# Side-chain replacements in a minibinder against a Roadblock/LAMTOR2 protein

Our target was a Roadblock/LAMTOR2 domain-containing protein from Persephonella.

Target sequence: MNRNELNEILDKPIKHAEAIFVYEGGIPTAYKFAPYIPDNPDTFFMYVSQIDRIYQHLKNISFNKLYHHKVRVGNKEMYMFVYRITDDVYVFVFSDSLDIELGPILFKQVIKPIINHFK

Starting binder: MKKYSKEEKKYYKNLKELLKRQTKKNSKYLFRKNGVSEDAAEEFFKELKKEIDKNAHKLKTSQEIIEFLHKMRELILEEIKKLQ

Predicted starting complex, target first:
């Protein structure tokens, strides 16, 4: 897999998301932060920690369904949307607010292009 | 020997811990998936910890962290291949 292609997909302006992560084989392979989120290792691992808390349970989720989890990153609560692309590939999208209706929007804008990359 | 500020020392300690947690989780997963013993995974993780301790200070960006985690994954896969 070419991470540059994935980064190009993620390089589009994002609305409604603070962070996007793509996991392959249980570790992160690509990410994107909103412009107002400082891109540094401490921040990176704040989000990764939330993913890690539930990662072992994700092997049981269905394909073709968008899941959501309420999470706390720093002092802010948000939704983490989860989509299973393959047995080993997952997308995590941290929304910028507690609005469940952002799920379909983020699926269309962020998750679907990533799905197409892995086909 | 390079001296680090109090803030830098805390940063690298946290980074090492996070890298070790991620690598240990991935190692356990990959060893189990390939039918290689838990004892072998635990023994090999000692070598992975040494690599993390040696190289963590070189990782300044999130992309460098991702690249490092993938290097650890390749070492895990190579070790599994030797043990099969």
């Amino acid at each position: 897999m070419n991470r540059n292609e994935l980064n190009e997909i993620l390089d589009k302006p994002i609305k409604h998301a603070e962070a996007i992560f793509v996991y392959e084989g249980g570790i992160p392979t690509a990410y994107k932060f909103a412009p107002y989120i400082p891109d540094n290792p401490d921040t990176f691992f704040m989000y990764v920690s939330q993913i890690d808390r539930i990662y072992q349970h994700l092997k049981n989720i269905s394909f073709n369904k968008l899941y959501h989890h309420k999470v706390r990153v720093g002092n802010k609560e948000m939704y983490m949307f989860v989509y299973r692309i393959t047995d080993d590939v997952y997308v995590f999208v941290f929304s910028d607010s507690l609005d469940i209706e952002l799920g379909p929007i983020l699926f269309k804008q962020v998750i679907k292009p990533i799905i197409n990359h892995f086909k | 020997m390079k001296k680090y500020s109090k803030e830098e020392k805390k940063y690298y300690k946290n980074l090492k811990e996070l890298l070790k947690r991620q690598t240990k989780k991935n190692s356990k997963y990959l060893f189990r998936k390939n039918g290689v013993s838990e004892d072998a995974a635990e023994e090999f993780f000692k070598e992975l910890k040494k690599e993390i301790d040696k190289n963590a200070h070189k990782l300044k960006t999130s992309q460098e962290i991702i690249e490092f985690l993938h290097k650890m994954r390749e070492l895990i896969l190579e070790e599994i291949k030797k043990l099969q």

Every structure and binding effect here was computed rather than measured.

## Round 1: T61V

Against the target, the T61V variant was predicted to perform far worse than the starting design, our incumbent. T61 sat in a binder loop and only grazed the target's P41, yet with valine the binder could not be placed reliably. Valine is about threonine's size, so perhaps the missing hydroxyl had supported the loop's shape.

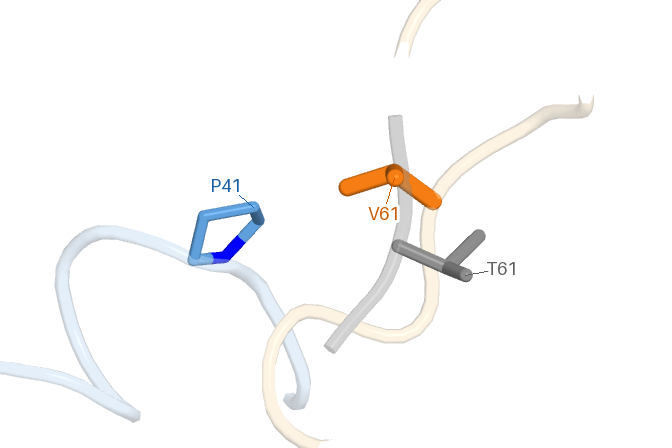
T61V near target P41, overlaid on the incumbent's pose, with the old side chain gray, the new one orange and target residues blue. In every panel, a dashed line is a polar contact in that particular model; the description keeps to bonds found in a majority of the models.

## Round 2: T61I

With T61I, the predicted grip was far looser than the incumbent's. The light touch on target P41 gave way to an uncertain binding arrangement. Isoleucine is branched like threonine, so branching alone was apparently not enough.

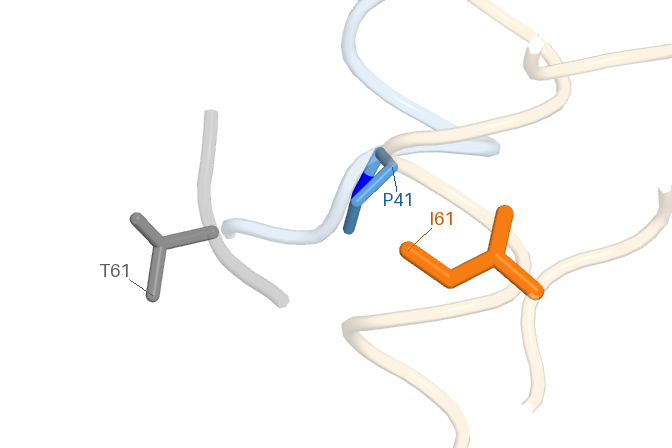
T61I near target P41, overlaid on the incumbent's pose.

## Round 3: T61W

For binding, T61W was expected to make the design far inferior to the incumbent. With a large ring replacing the threonine beside target P41, no dependable complex emerged. Bulk may have hurt, but it could not explain valine's result.

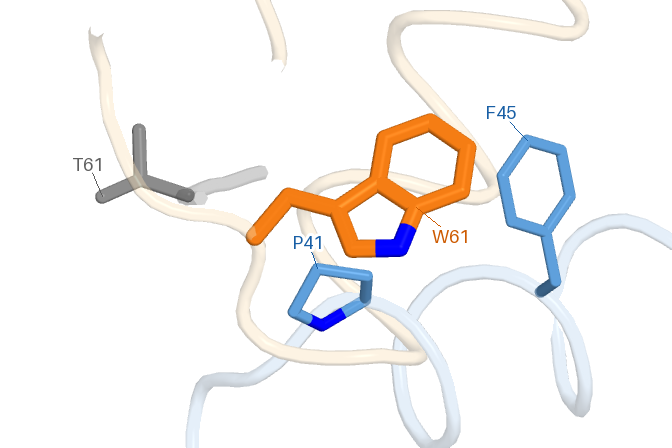
T61W near target P41 and F45, overlaid on the incumbent's pose.

## Round 4: L69R

The L69R variant performed far worse than the incumbent in the predictions. L69, on the binder's third helix, had rested against target P28; with arginine, the binder's placement became uncertain. A long, charged side chain probably suited this nonpolar spot poorly.

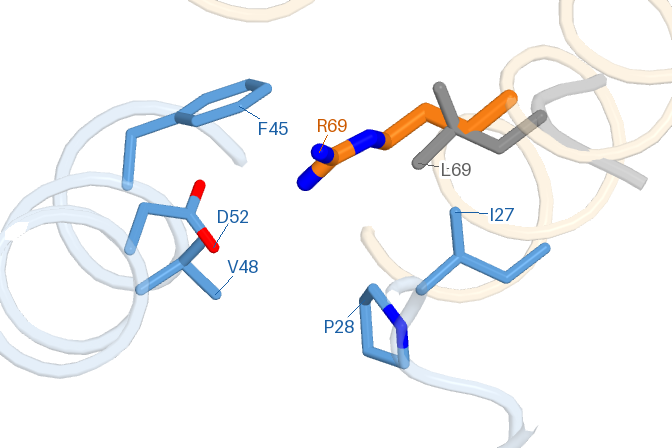
L69R with target I27, P28, F45, V48 and D52.

## Round 5: K33N

K33N left the modelled grip about as tight as before, and the incumbent stayed. K33, on the binder's first helix, had formed a salt bridge with target D88, whereas asparagine made no lasting contact. That bridge seemed to be worth little, as is common when water competes for the charges.

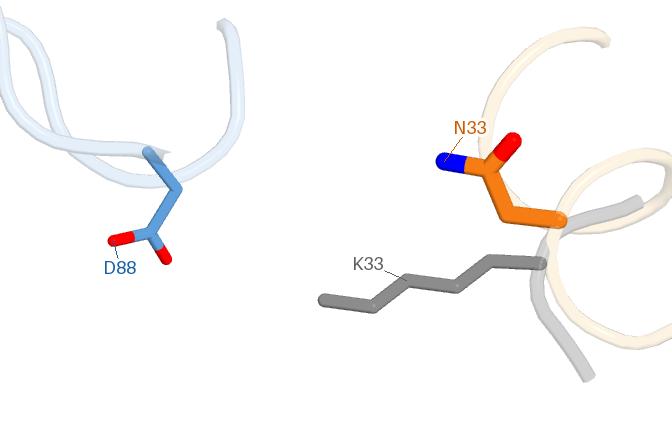
K33N with target D88.

## Round 6: K33I

K33I put the binder on par with the incumbent in predicted binding and was not kept. The bridge to target D88 disappeared again, while binder Q22 gained a hydrogen bond to the backbone of target G26. So position 33 tolerated both a polar and a nonpolar substitute.

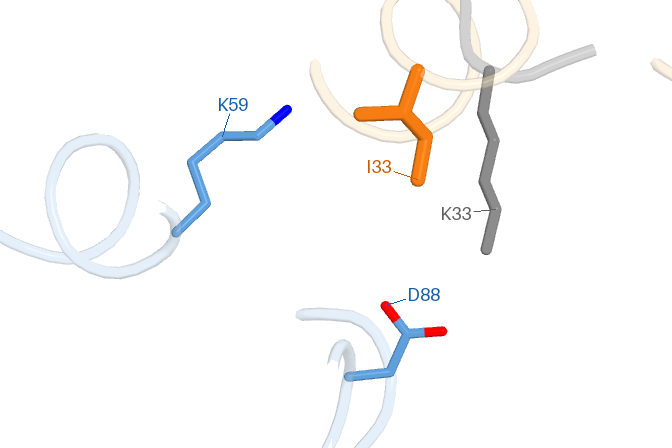
K33I with target K59 and D88.

## Round 7: I66N

Against the target, I66N was computed to perform worse than the incumbent. From the binder's third helix, isoleucine had covered target P28, T29, A30, Y31 and F44; asparagine kept only Y31 and F44. New hydrogen bonds appeared elsewhere, but they apparently could not make up for the lost hydrophobic packing.

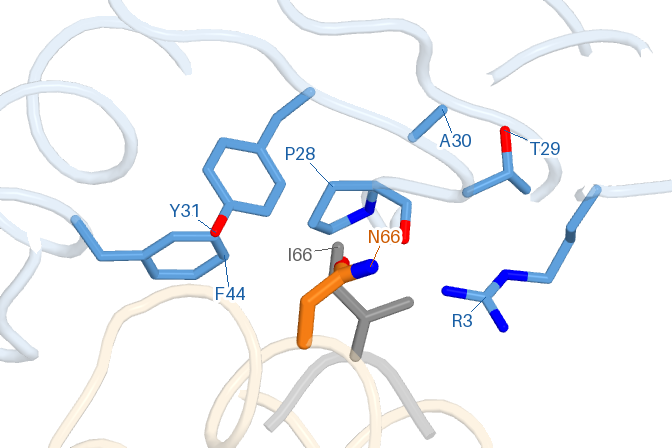
I66N with target P28, T29, A30, Y31 and F44.

## Round 8: T61F

The T61F variant's predicted hold was far weaker than the incumbent's. Once again, replacing the threonine that brushed target P41 left no trustworthy complex. So slight a contact could not explain these losses, but every substitute lacked the hydroxyl, suggesting a role in the binder's own structure.

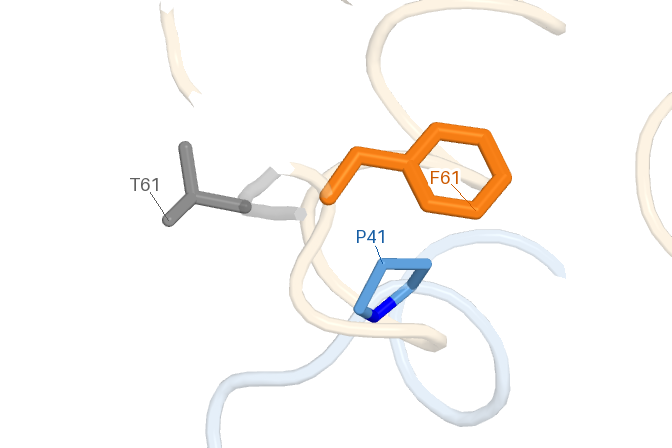
T61F near target P41, overlaid on the incumbent's pose.

## Round 9: Q22K

Q22K made the design superior in predicted binding, and it became the incumbent. Glutamine, on the binder's first helix, had hydrogen-bonded to target D52. Lysine formed a salt bridge there, lay against target I27 and V48, and hydrogen-bonded to the backbone of target G26. Its positive tip likely suited the acid, while its carbon chain suited the nonpolar neighbors.

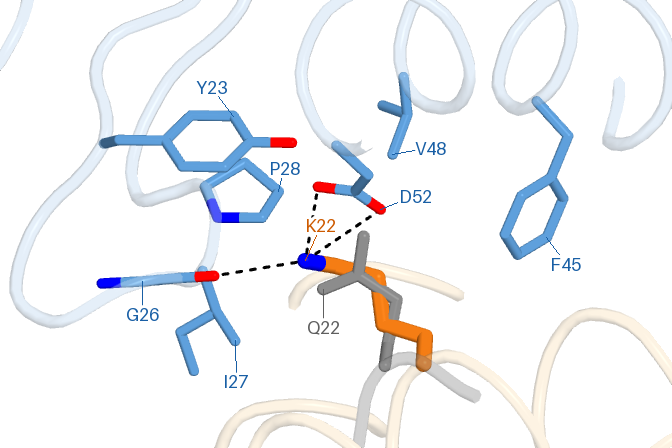
Q22K with target G26, I27, V48 and D52.

## Round 10: S62N

The S62N variant was predicted to fare worse than the new incumbent. Serine, on the binder's third helix, had nestled against target Y31 and F44 and hydrogen-bonded to target D39 through both side chain and backbone. Asparagine reached target N40 but lost the backbone bond to D39, and binder I65 slipped off target F44. The larger side chain may have disturbed a close fit.

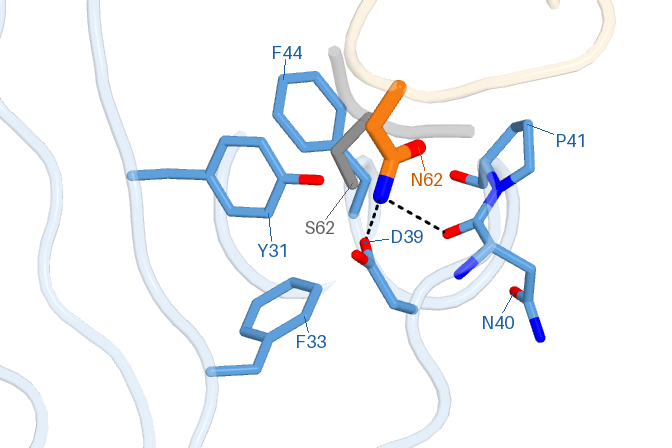
S62N with target Y31, D39, N40 and F44.

## Round 11: L18F

L18F tightened the computed grip and was carried forward with Q22K. On the binder's first helix, leucine had touched target F45; phenylalanine reached V48 as well, plausibly covering that hydrophobic patch more fully. Elsewhere some contacts were lost, but binder N26 gained a hydrogen bond to the backbone of target G25, and binder Y29 settled against target G25 and D88.

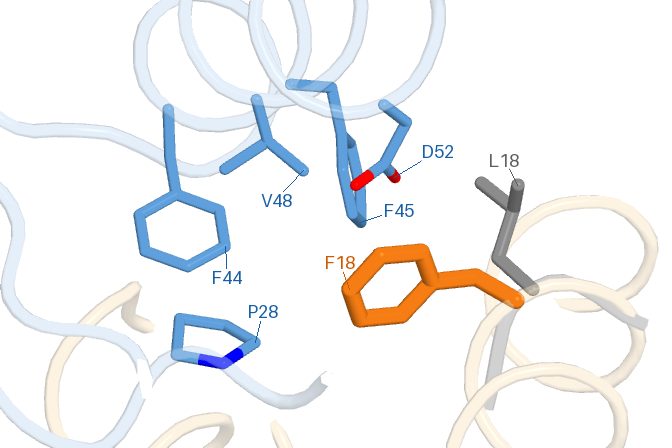
L18F with target F44, F45 and V48, the earlier binder overlaid on the new pose.

## Round 12: F18E

In terms of binding, F18E was expected to leave the design inferior to the incumbent. Glutamate still touched target F45 but lost V48, and the contacts just gained by binder N26 and Y29 vanished. A negative charge was probably a poor match for this greasy surface, and F18 stayed.

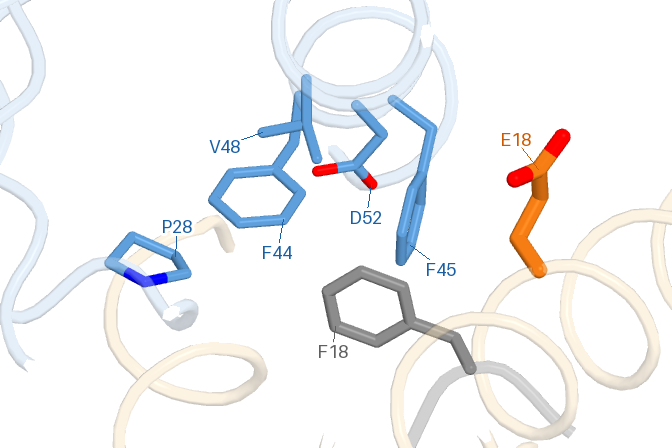
F18E with target F45, V48 and D52.

## Round 13: E67I

The E67I variant did worse than the incumbent in the predictions. E67, on the binder's third helix, had formed a salt bridge with target R3, and isoleucine found no stable partner. Unlike the charge pair at binder position 33, this one appeared to matter.

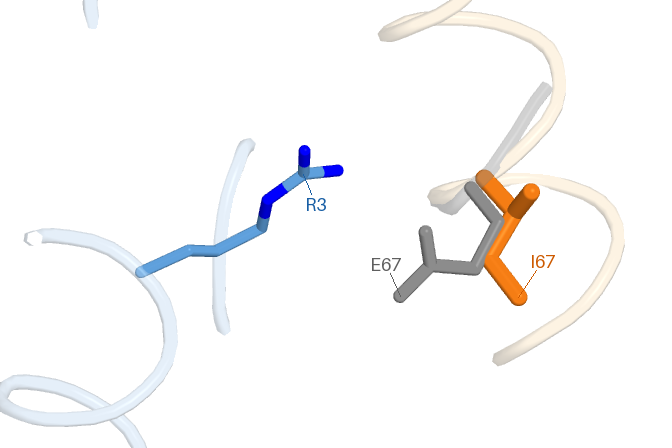
E67I with target R3.

## Round 14: H70L

With H70L, the modelled grip was tighter than before, giving us a new incumbent. Histidine, on the binder's third helix, had touched target R3 and T29 and hydrogen-bonded to the T29 backbone. Leucine kept only the packing against T29, so the contacts did not explain the gain. Its stronger preference for helices was one possible reason.

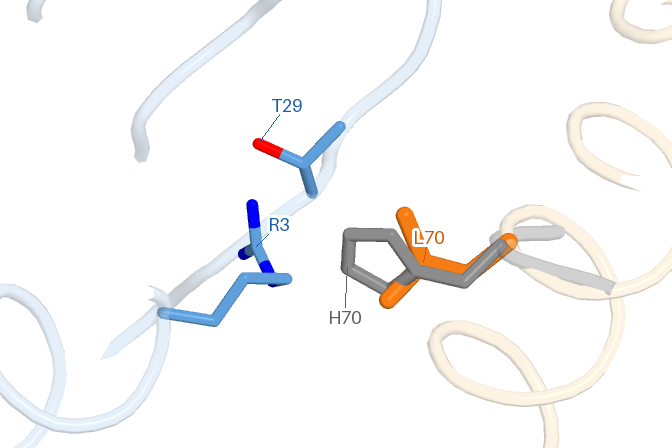
H70L with target R3 and T29.

## Round 15: N26G

N26G made the binder far inferior to the incumbent in computed binding. Asparagine, on the first helix, had hydrogen-bonded to the backbone of target G25 and leaned on target I27; glycine scarcely reached either. Beyond removing those contacts, its flexibility may have weakened the helix.

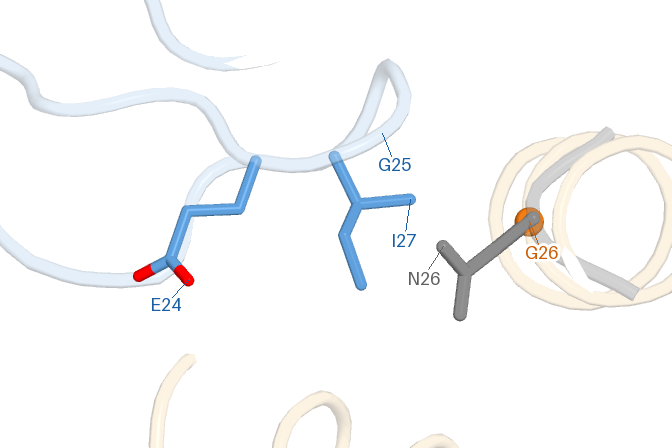
N26G with target E24, G25 and I27.

## Round 16: E42K

Against the target, E42K was predicted to perform on par with the incumbent, which stayed. Neither residue, on the binder's second helix, made sustained contact with the target, which probably explained why reversing the charge mattered so little.

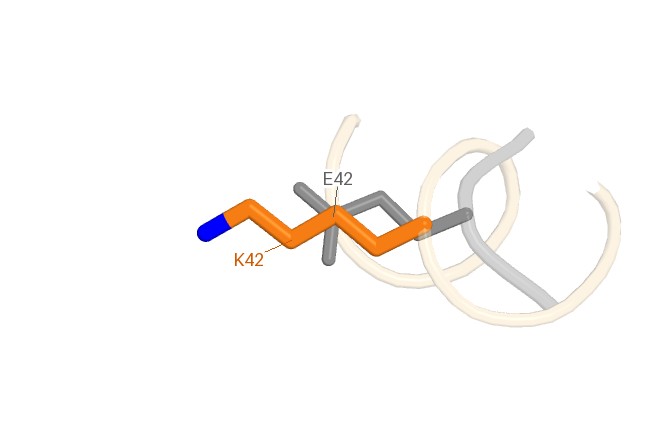
E42K, with no target residue close enough to be drawn.

## Round 17: Y11M

The Y11M variant's expected grip was far looser than the incumbent's. Tyrosine, on the binder's first helix, had rested on target P41, and methionine touched both P41 and D42, so local contacts offered little explanation. Farther away, binder Y29 lost its packing against target G25 and D88, and binder S62 lost its hydrogen bond to target N40. Perhaps the rigid ring had helped seat the whole binder.

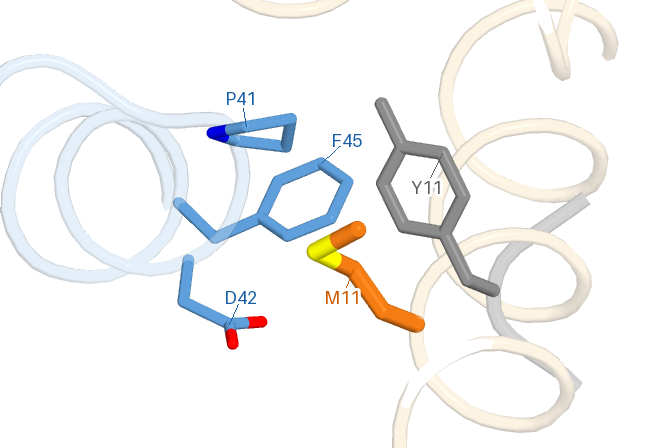
Y11M with target P41, D42 and F45.

## Q22K, L18F and H70L together

The best design of the series carried Q22K, L18F and H70L. Its predicted binding ranked far above the start's, and its interface was modelled with confidence.

Final binder: MKKYSKEEKKYYKNLKEFLKRKTKKNSKYLFRKNGVSEDAAEEFFKELKKEIDKNAHKLKTSQEIIEFLLKMRELILEEIKKLQ

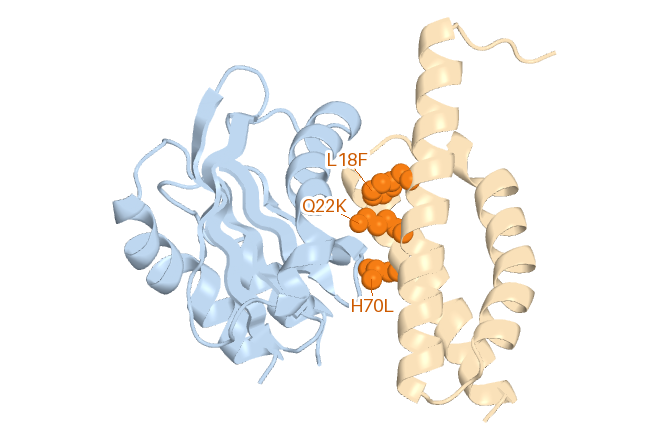
The whole final complex, target pale blue and binder pale orange, with the Q22K, L18F and H70L side chains as orange spheres.

So what did this target want? On the binder's first helix, the predictions favored tyrosine at 11 against target P41, phenylalanine at 18 over target F45 and V48, lysine at 22 paired with target D52, and asparagine at 26 bonding to the backbone of target G25. Binder L15 and Y29 added contacts but were never varied.

On the third helix, they favored a small, polar serine at 62 beside target D39, glutamate at 67, and hydrophobic side chains at 66, 69 and 70 along the target strand from I27 to Y31. In the binder's loop, they favored keeping T61, however little it touched.

Binder positions 33 and 42 tolerated the replacements tried. What the predictions argued against in the binder was a hydrophobic residue at 61, an acid at 18, arginine at 69, asparagine at 62 or 66, isoleucine at 67, glycine at 26 and methionine at 11.